Researcher: The target is the acylphosphatase-like domain of MJ0553 from Methanocaldococcus jannaschii.

Target sequence: TYELIIYGRVQHVGFRDRIEHIGRGLGISGVVYNHKDGTVRILANFDDEEIKELFKKSIKALEKKDKLIKIEKIEEKELNAYIEFPEGISRLSSDDILE

Starting minibinder: SFEEAWRRYRASGSDADLDRLAEEAIARFGKSPQLRIPAVRERAIEMLKRQFRRSLPTNPRDAEIVASVRLAMFLQ

The two are predicted to dock like this:
């Protein structure tokens, strides 16, 4: 399971909805949510490296399609864990997600 | 604390320590009033135990991420 951390103007600009759309189109399971530090976080399982890179590339392309979205950096970290996601990629309410 | 419970379960592999880990996860990350309903709390504990039994993160920060995200998904 991978964590992606997306920095920039990414909250309150419809960014999570667009990520959900992209991820569903690629068959990606996971979650996307706003973090209290202003970033958008994604936890996802990828079938292979090509799908992961296509997902990131598609997310970066949103900046060119929507002037409200600015992506400064995407950090990637592989968790030393596997998270079960019972459905495809979905938005989570960020109010209850942690530190 | 959650980190102490994680260390104990990682070392022992025991169901008792897994129970404690799930309870500490709820104590720290389970802010929803839904978790005050006993049936909901029991299901959340069983979900967390299944998750950690399947895959226990090798550091406490990843364990915090897993616990909080799985609780948020469960309560949604």
């Amino acid at each position: 399971t991978y964590e992606l951390i997306i920095y920039g103007r990414v909250q309150h600009v419809g960014f999570r909805d667009r990520i959900e759309h992209i991820g569903r189109g690629l068959g990606i399971s996971g979650v996307v949510y706003n973090h209290k530090d202003g970033t958008v976080r994604i936890l996802a399982n990828f079938d292979d490296e090509e799908i992961k890179e296509l997902f990131k590339k598609s997310i970066k392309a949103l900046e060119k399609k929507d002037k409200l979205i600015k992506i400064e950096k995407i950090e990637e970290k592989e968790l030393n864990a596997y998270i079960e996601f019972p459905e495809g990629i979905s938005r989570l309410s960020s109010d209850d997600i942690l530190e | 604390s959650f980190e102490e419970a994680w260390r104990r379960y990682r070392a022992s592999g025991s169901d008792a320590d897994l129970d404690r880990l799930a309870e500490e996860a709820i104590a720290r990350f389970g802010k929803s009033p839904q978790l005050r309903i006993p049936a909901v709390r029991e299901r959340a504990i069983e979900m967390l135990k299944r998750q950690f039994r399947r895959s226990l993160p090798t550091n406490p920060r990843d364990a915090e991420i897993v616990a909080s995200v799985r609780l948020a998904m469960f309560l949604q």

Modeller: Every structure and binding effect discussed here is computed, not measured.

Researcher: What happens with lysine in place of Ser68 and leucine in place of Met73, both in the binder's helix 4?

Modeller: Predicted binding is about the same, so the starting design remains the baseline. The binder sits differently, though. Its position 68 trades target Leu98 for Ile83 and the Glu84 backbone, while position 73 leaves target Val31, Phe85, Pro86 and Leu92 for Leu79.

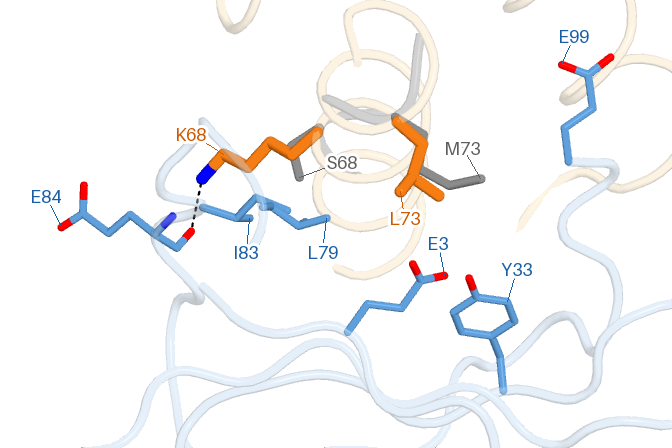
Lysine in place of Ser68 and leucine in place of Met73, with the old binder overlaid on the new pose: old side chains gray, new ones orange, and target residues, including Leu79, Ile83 and Glu84, blue. Here and below, any dashes link polar atoms that lie close in one sampled model; the text follows the consensus of the predictions, so the two can differ.

Researcher: And alanine in place of both Arg20, in helix 2, and Ser68?

Modeller: The pair leaves predicted binding level. Neither side chain at binder position 20 keeps contact with the target. Ala68 touches target Ile97 as well as Leu98, without evident benefit.

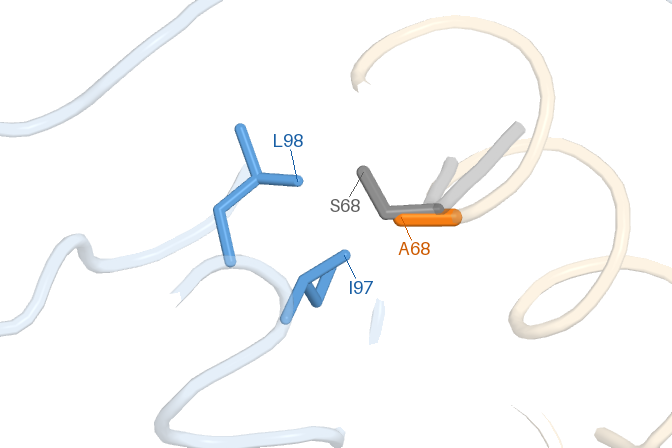
Alanine in place of Ser68, with target Ile97 and Leu98.

Researcher: What about alanine in place of Ser68 alone?

Modeller: Again, no real change is predicted. Both small side chains rest against target Leu98, so the serine hydroxyl seems dispensable.

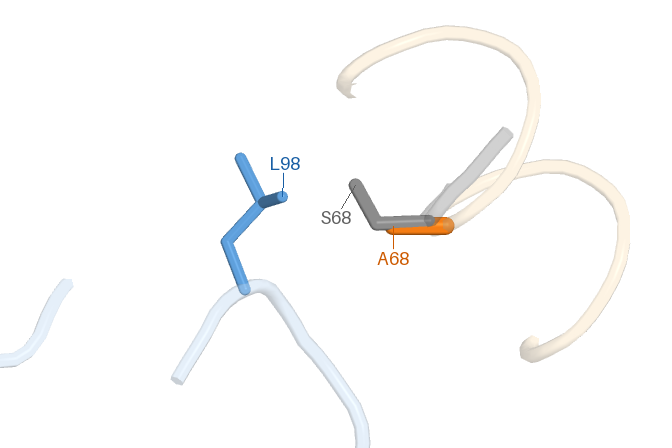
Alanine in place of Ser68, beside target Leu98.

Researcher: Isoleucine in place of Thr58, in the loop before helix 4?

Modeller: Binding is expected to hold steady. Isoleucine still lies against target Asn80 but cannot make threonine's hydrogen bond to it, suggesting that bond is not essential.

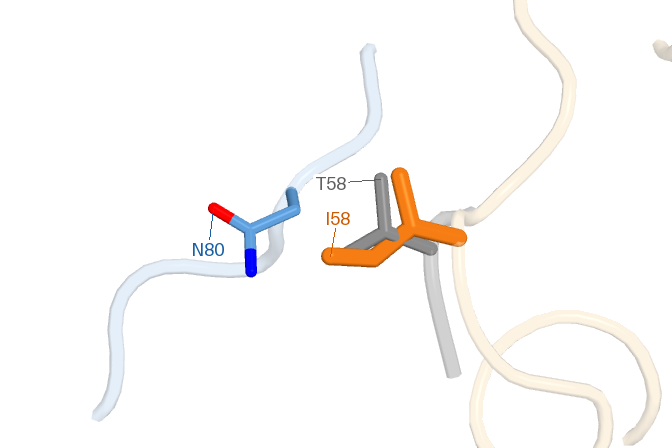
Isoleucine in place of Thr58, beside target Asn80.

Researcher: How does asparagine in place of Gln76, the binder's C-terminal residue, fare?

Modeller: It is predicted to bind much like the baseline. Glutamine touches target Leu92 and hydrogen-bonds to the backbone of Arg91 and Ser93. The shorter amide concentrates on target Ser93, bonding to both backbone and side chain, apparently an even trade.

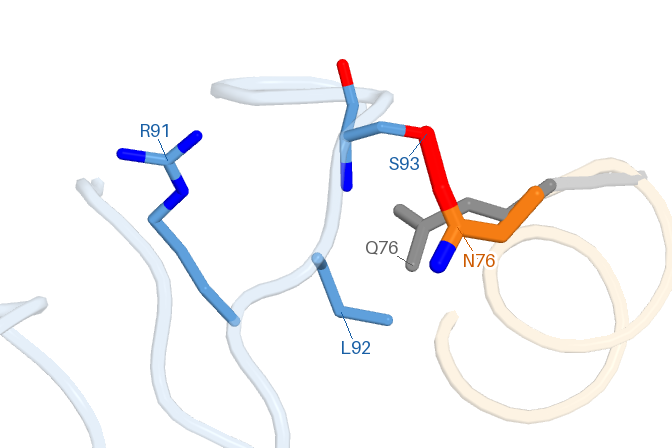
Asparagine in place of Gln76, with target Arg91, Leu92 and Ser93.

Researcher: And threonine in place of Gln76?

Modeller: Predicted binding hardly moves. Threonine gives up glutamine's hydrogen bonds and only grazes target Leu92 and Asp96. New contacts from binder Lys31 and Asp62 may compensate.

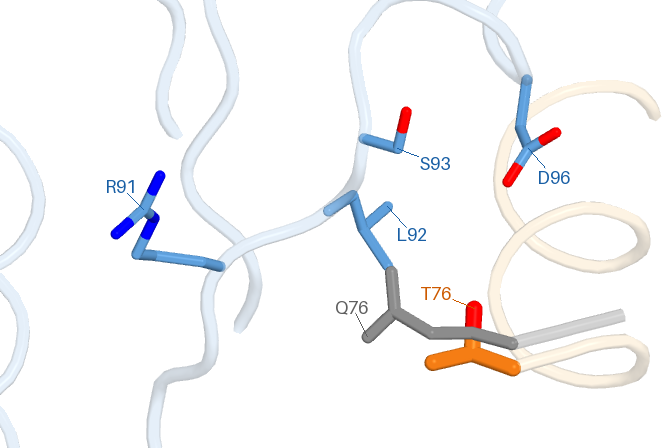
Threonine in place of Gln76, with target Arg91, Leu92, Ser93 and Asp96.

Researcher: What about lysine in place of Gln51, in helix 3, with tryptophan in place of Asp62, in helix 4?

Modeller: Together they are predicted to weaken binding. In the baseline, Gln51 hydrogen-bonds to the target backbone at Tyr82 and Glu84, and Asp62 forms a salt bridge with target Lys77. Disrupting these could explain the drop, but the mutant cannot be placed reliably, and neither mutation can be singled out.

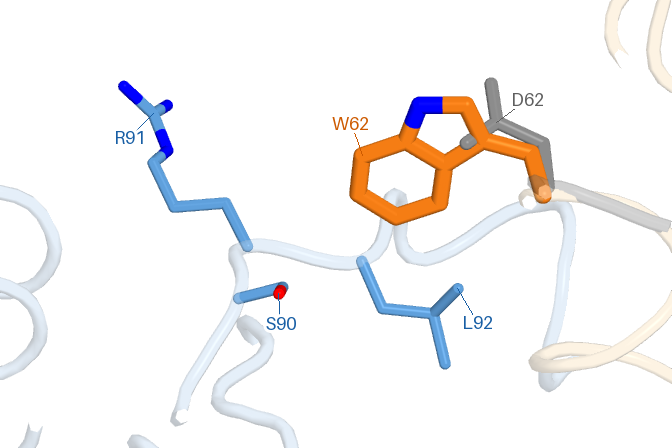
Tryptophan in place of Asp62, with the old binder overlaid on the new pose and target Ser90, Arg91 and Leu92 drawn.

Researcher: Threonine in place of Ile45, in helix 3?

Modeller: The prediction is neutral. Neither side chain engages the target consistently, which probably explains the tolerance.

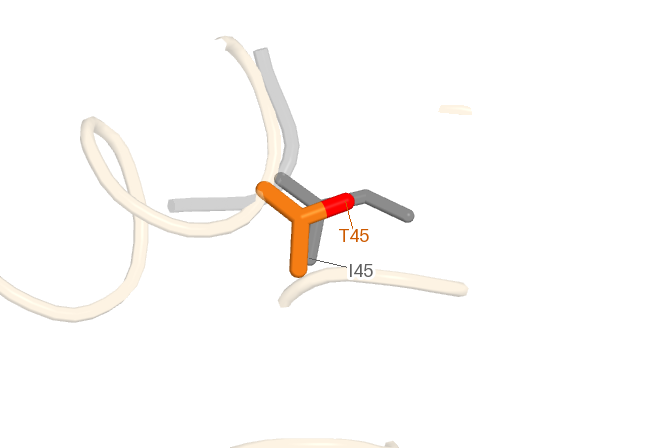
Threonine in place of Ile45, with no target residue near enough to draw.

Researcher: Valine in place of Phe29, in helix 2, plus tyrosine in place of the loop residue Leu56?

Modeller: Modelled binding stays similar, so the starting design is still the baseline. Valine preserves the hydrophobic contact with target Leu98, and tyrosine, like leucine, only skims target Asn80. Salt bridges to target Glu84 and Lys77 disappear at no apparent net cost.

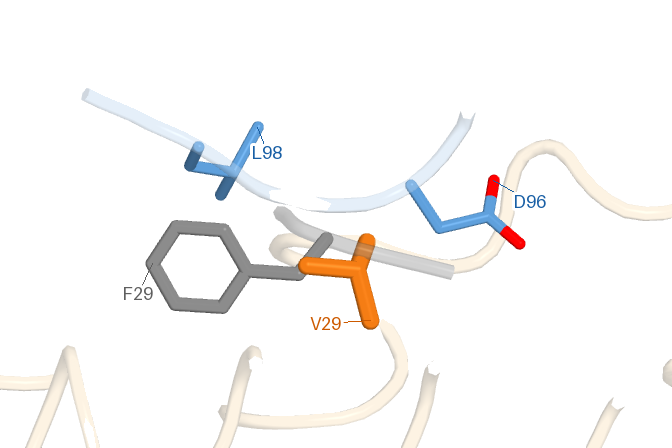
Valine in place of Phe29, with target Asp96 and Leu98.

Researcher: What of alanine in place of Ser68 with methionine in place of Arg70, both in helix 4?

Modeller: This pair is predicted to strengthen binding and becomes the baseline. Ala68 stays against target Leu98, while Met70 touches target Ile83 less than arginine does. Since Ala68 alone is neutral, Met70 seems responsible, by itself or in combination. Removing a charge beside hydrophobic Ile83 may help, though the contacts do not settle it. Binder Arg61 also gains a salt bridge with target Glu3, but so it does in the neutral Asn76 mutant.

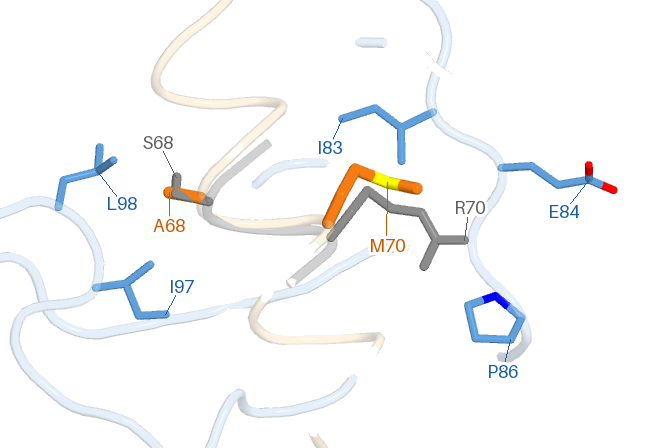
Alanine in place of Ser68 and methionine in place of Arg70, with target Ile83, Glu84, Pro86, Ile97 and Leu98.

Researcher: On that baseline, what about methionine in place of the loop residue Ser55, with threonine in place of Gln76?

Modeller: Binding is predicted to weaken, so both are dropped. Met55 touches target Ala81 but loses serine's hydrogen bond to the Tyr82 backbone. Thr76 merely brushes target Leu92, where glutamine's contact is also light in this comparison. Threonine is tolerated in the starting design, which casts suspicion on Met55 without isolating it.

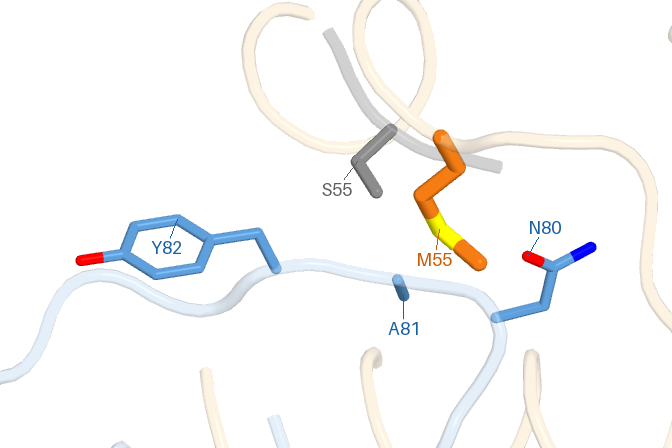
Methionine in place of Ser55, with target Asn80, Ala81 and Tyr82.

Researcher: Lysine in place of Glu64, in helix 4?

Modeller: The charge reversal is predicted to strengthen binding and joins the baseline. Glutamate only grazes target Leu98, and lysine has no lasting partner, but binder Arg28 gains a salt bridge with target Glu99. The benefit may be electrostatic, since this end of the target, with Asp95, Asp96 and Glu99, is acidic.

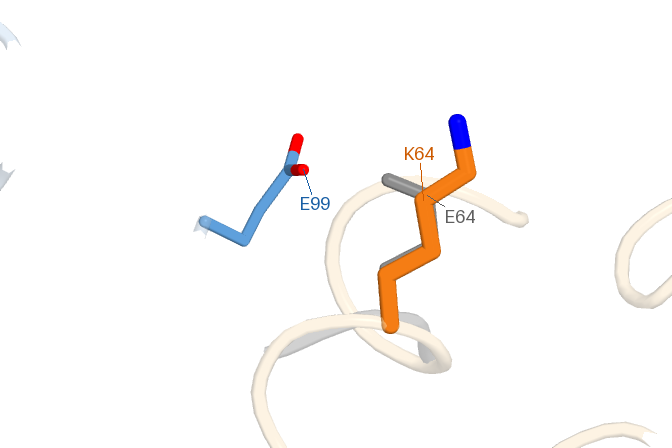
Lysine in place of Glu64, with target Glu99.

Researcher: Lysine in place of Arg61, in the same helix?

Modeller: That is predicted to weaken binding, so arginine stays. Arg61 pairs with target Glu3 despite the nearby positive charges of target Arg41 and Lys77. Lysine holds no contact, perhaps because it lacks arginine's reach and broad guanidinium group. The bridge from binder Arg28 to target Glu99 also goes.

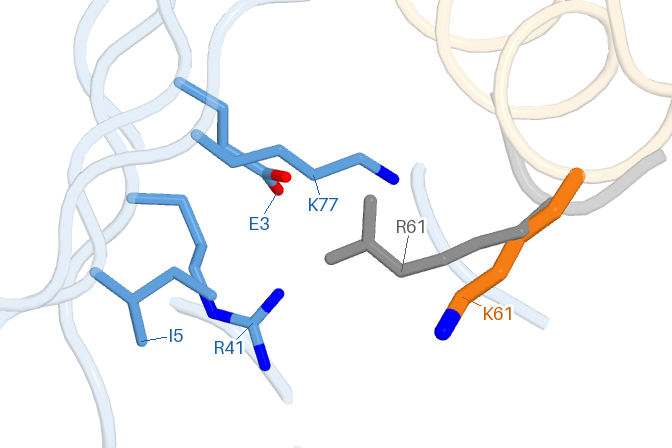
Lysine in place of Arg61, with target Glu3, Ile5, Arg41 and Lys77.

Researcher: How about lysine in place of Arg54, in helix 3, and isoleucine in place of Val66, in helix 4?

Modeller: These are predicted to weaken binding, and neither is kept. Lys54 retains the salt bridge with target Glu84, and Ile66 the contact with target Ile83, so their own contacts offer no explanation. Elsewhere, binder Arg28 and Ala72 lose target Glu99 and Ile97 respectively, hinting at an altered fit.

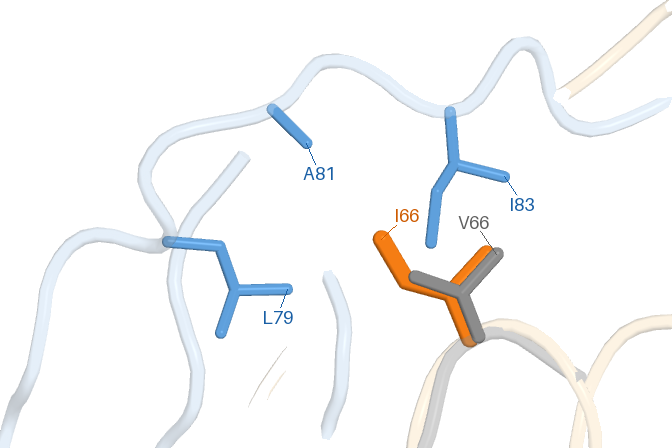
Isoleucine in place of Val66, with target Leu79, Ala81 and Ile83.

Researcher: And arginine in place of both Lys31, in a loop, and Lys49, in helix 3?

Modeller: They are predicted to strengthen binding slightly, and both enter the baseline. Arg31 forms a salt bridge with target Glu99 where lysine has no stable partner, while binder position 49 stays unengaged. The bridge is a plausible cause, but neither mutation is assessed alone.

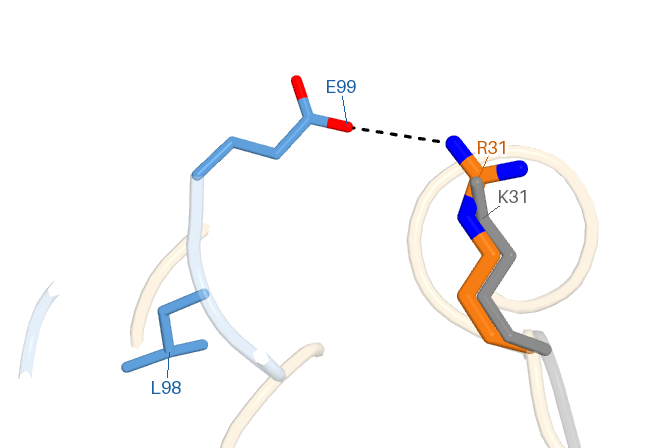
Arginine in place of Lys31, with target Leu98 and Glu99.

Researcher: Glutamate in place of Arg61 with leucine in place of Ile65, along helix 4?

Modeller: The combination is predicted to weaken binding and is set aside. Glu61 loses the salt bridge with target Glu3 and finds none with Arg41 or Lys77. Leu65 keeps target Leu43 and adds Leu98. Losing arginine fits the Lys61 result, although leucine may contribute.

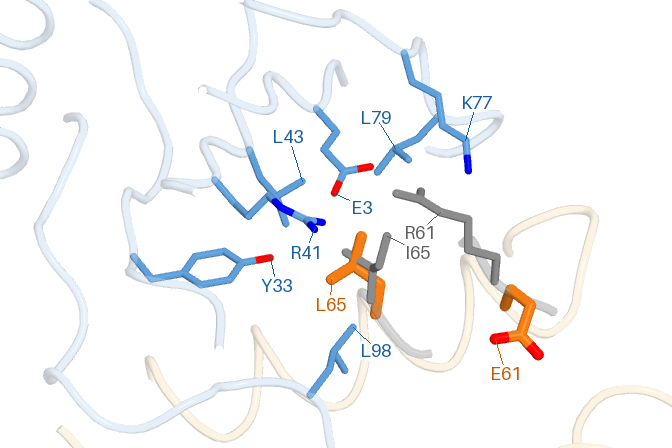
Glutamate in place of Arg61 and leucine in place of Ile65, with target residues including Glu3, Arg41, Leu43, Lys77 and Leu98.

Researcher: Threonine in place of Leu56, in the loop after helix 3?

Modeller: Predicted binding is essentially unchanged, and leucine stays. Both only skim target Asn80, as tyrosine does, so this position seems peripheral.

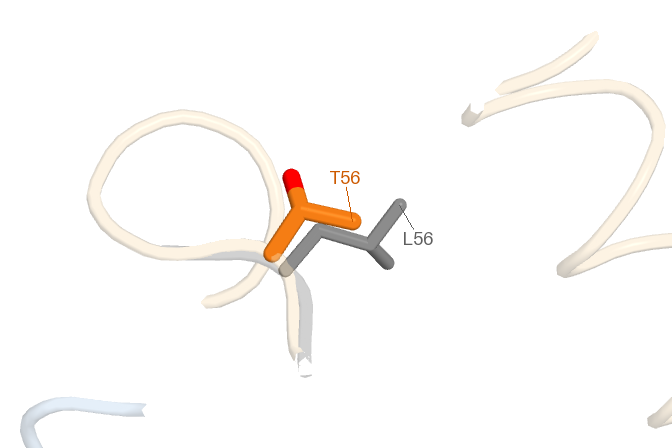
Threonine in place of Leu56, with no target residue close enough to show.

Researcher: Leucine in place of Met73 and histidine in place of Gln76, toward the binder's C-terminus?

Modeller: The two are predicted to weaken binding, so the baseline stands. Leu73 meets the same target residues as methionine: Val31, Phe85 and Leu92. His76 keeps target Leu92 but loses the hydrogen bond to the Arg91 backbone. Earlier mutants lose that bond harmlessly, so the cause remains unclear.

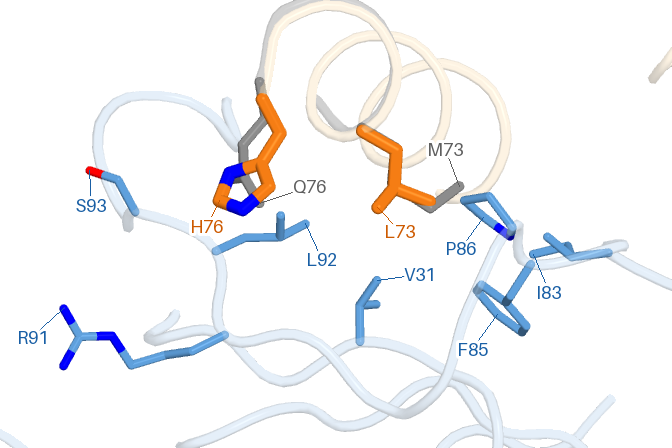
Leucine in place of Met73 and histidine in place of Gln76, with target residues including Val31, Phe85, Arg91 and Leu92.

Researcher: Which design is best overall?

Modeller: The one carrying Arg31, Arg49, Lys64, Ala68 and Met70. Together these mutations are predicted to strengthen binding greatly over the start, with moderate confidence in the modelled interface.

Its sequence: SFEEAWRRYRASGSDADLDRLAEEAIARFGRSPQLRIPAVRERAIEMLRRQFRRSLPTNPRDAKIVAAVMLAMFLQ

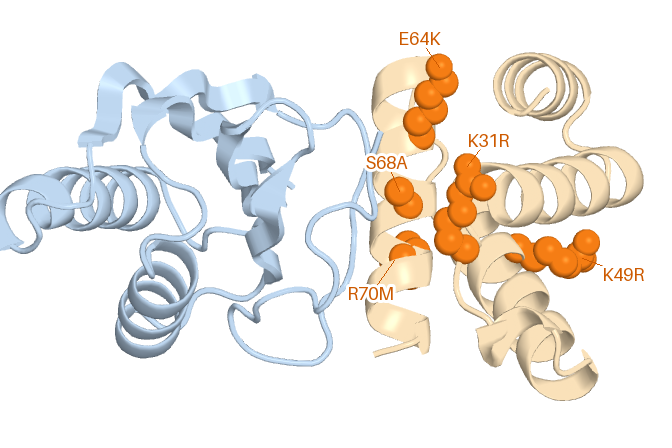
The final complex, with the target pale blue, the binder pale orange and side chains that differ from the start as orange spheres.

Researcher: What does this target want from a binder?

Modeller: The predictions favor a hydrophobic face on helix 4. Binder Ile65 and Val69 cover target Leu43, with Val69 also on Tyr33. Binder Val66 meets target Ile83, and binder Met73 lies against target Val31, Phe85 and Leu92. Small alanines at binder positions 68 and 72 fit against target Leu98 and Leu92, and alongside Ala68, uncharged methionine is preferred to arginine at 70.

Around that face, they favor positive charge: binder Arg61 for target Glu3, Arg54 for target Glu84, Arg28 and Arg31 for target Glu99, and lysine over glutamate at 64. The binder's polar Gln51 and Ser55 hydrogen-bond to the target's Tyr82 backbone, while its positions 20, 45 and 56 look permissive.

The clearest thing to avoid is replacing binder Arg61, even with lysine. The binder pairs Lys51 with Trp62, Met55 with Thr76, Lys54 with Ile66, and Leu73 with His76 are also predicted to weaken binding, so even conservative mutations that keep their contacts deserve caution.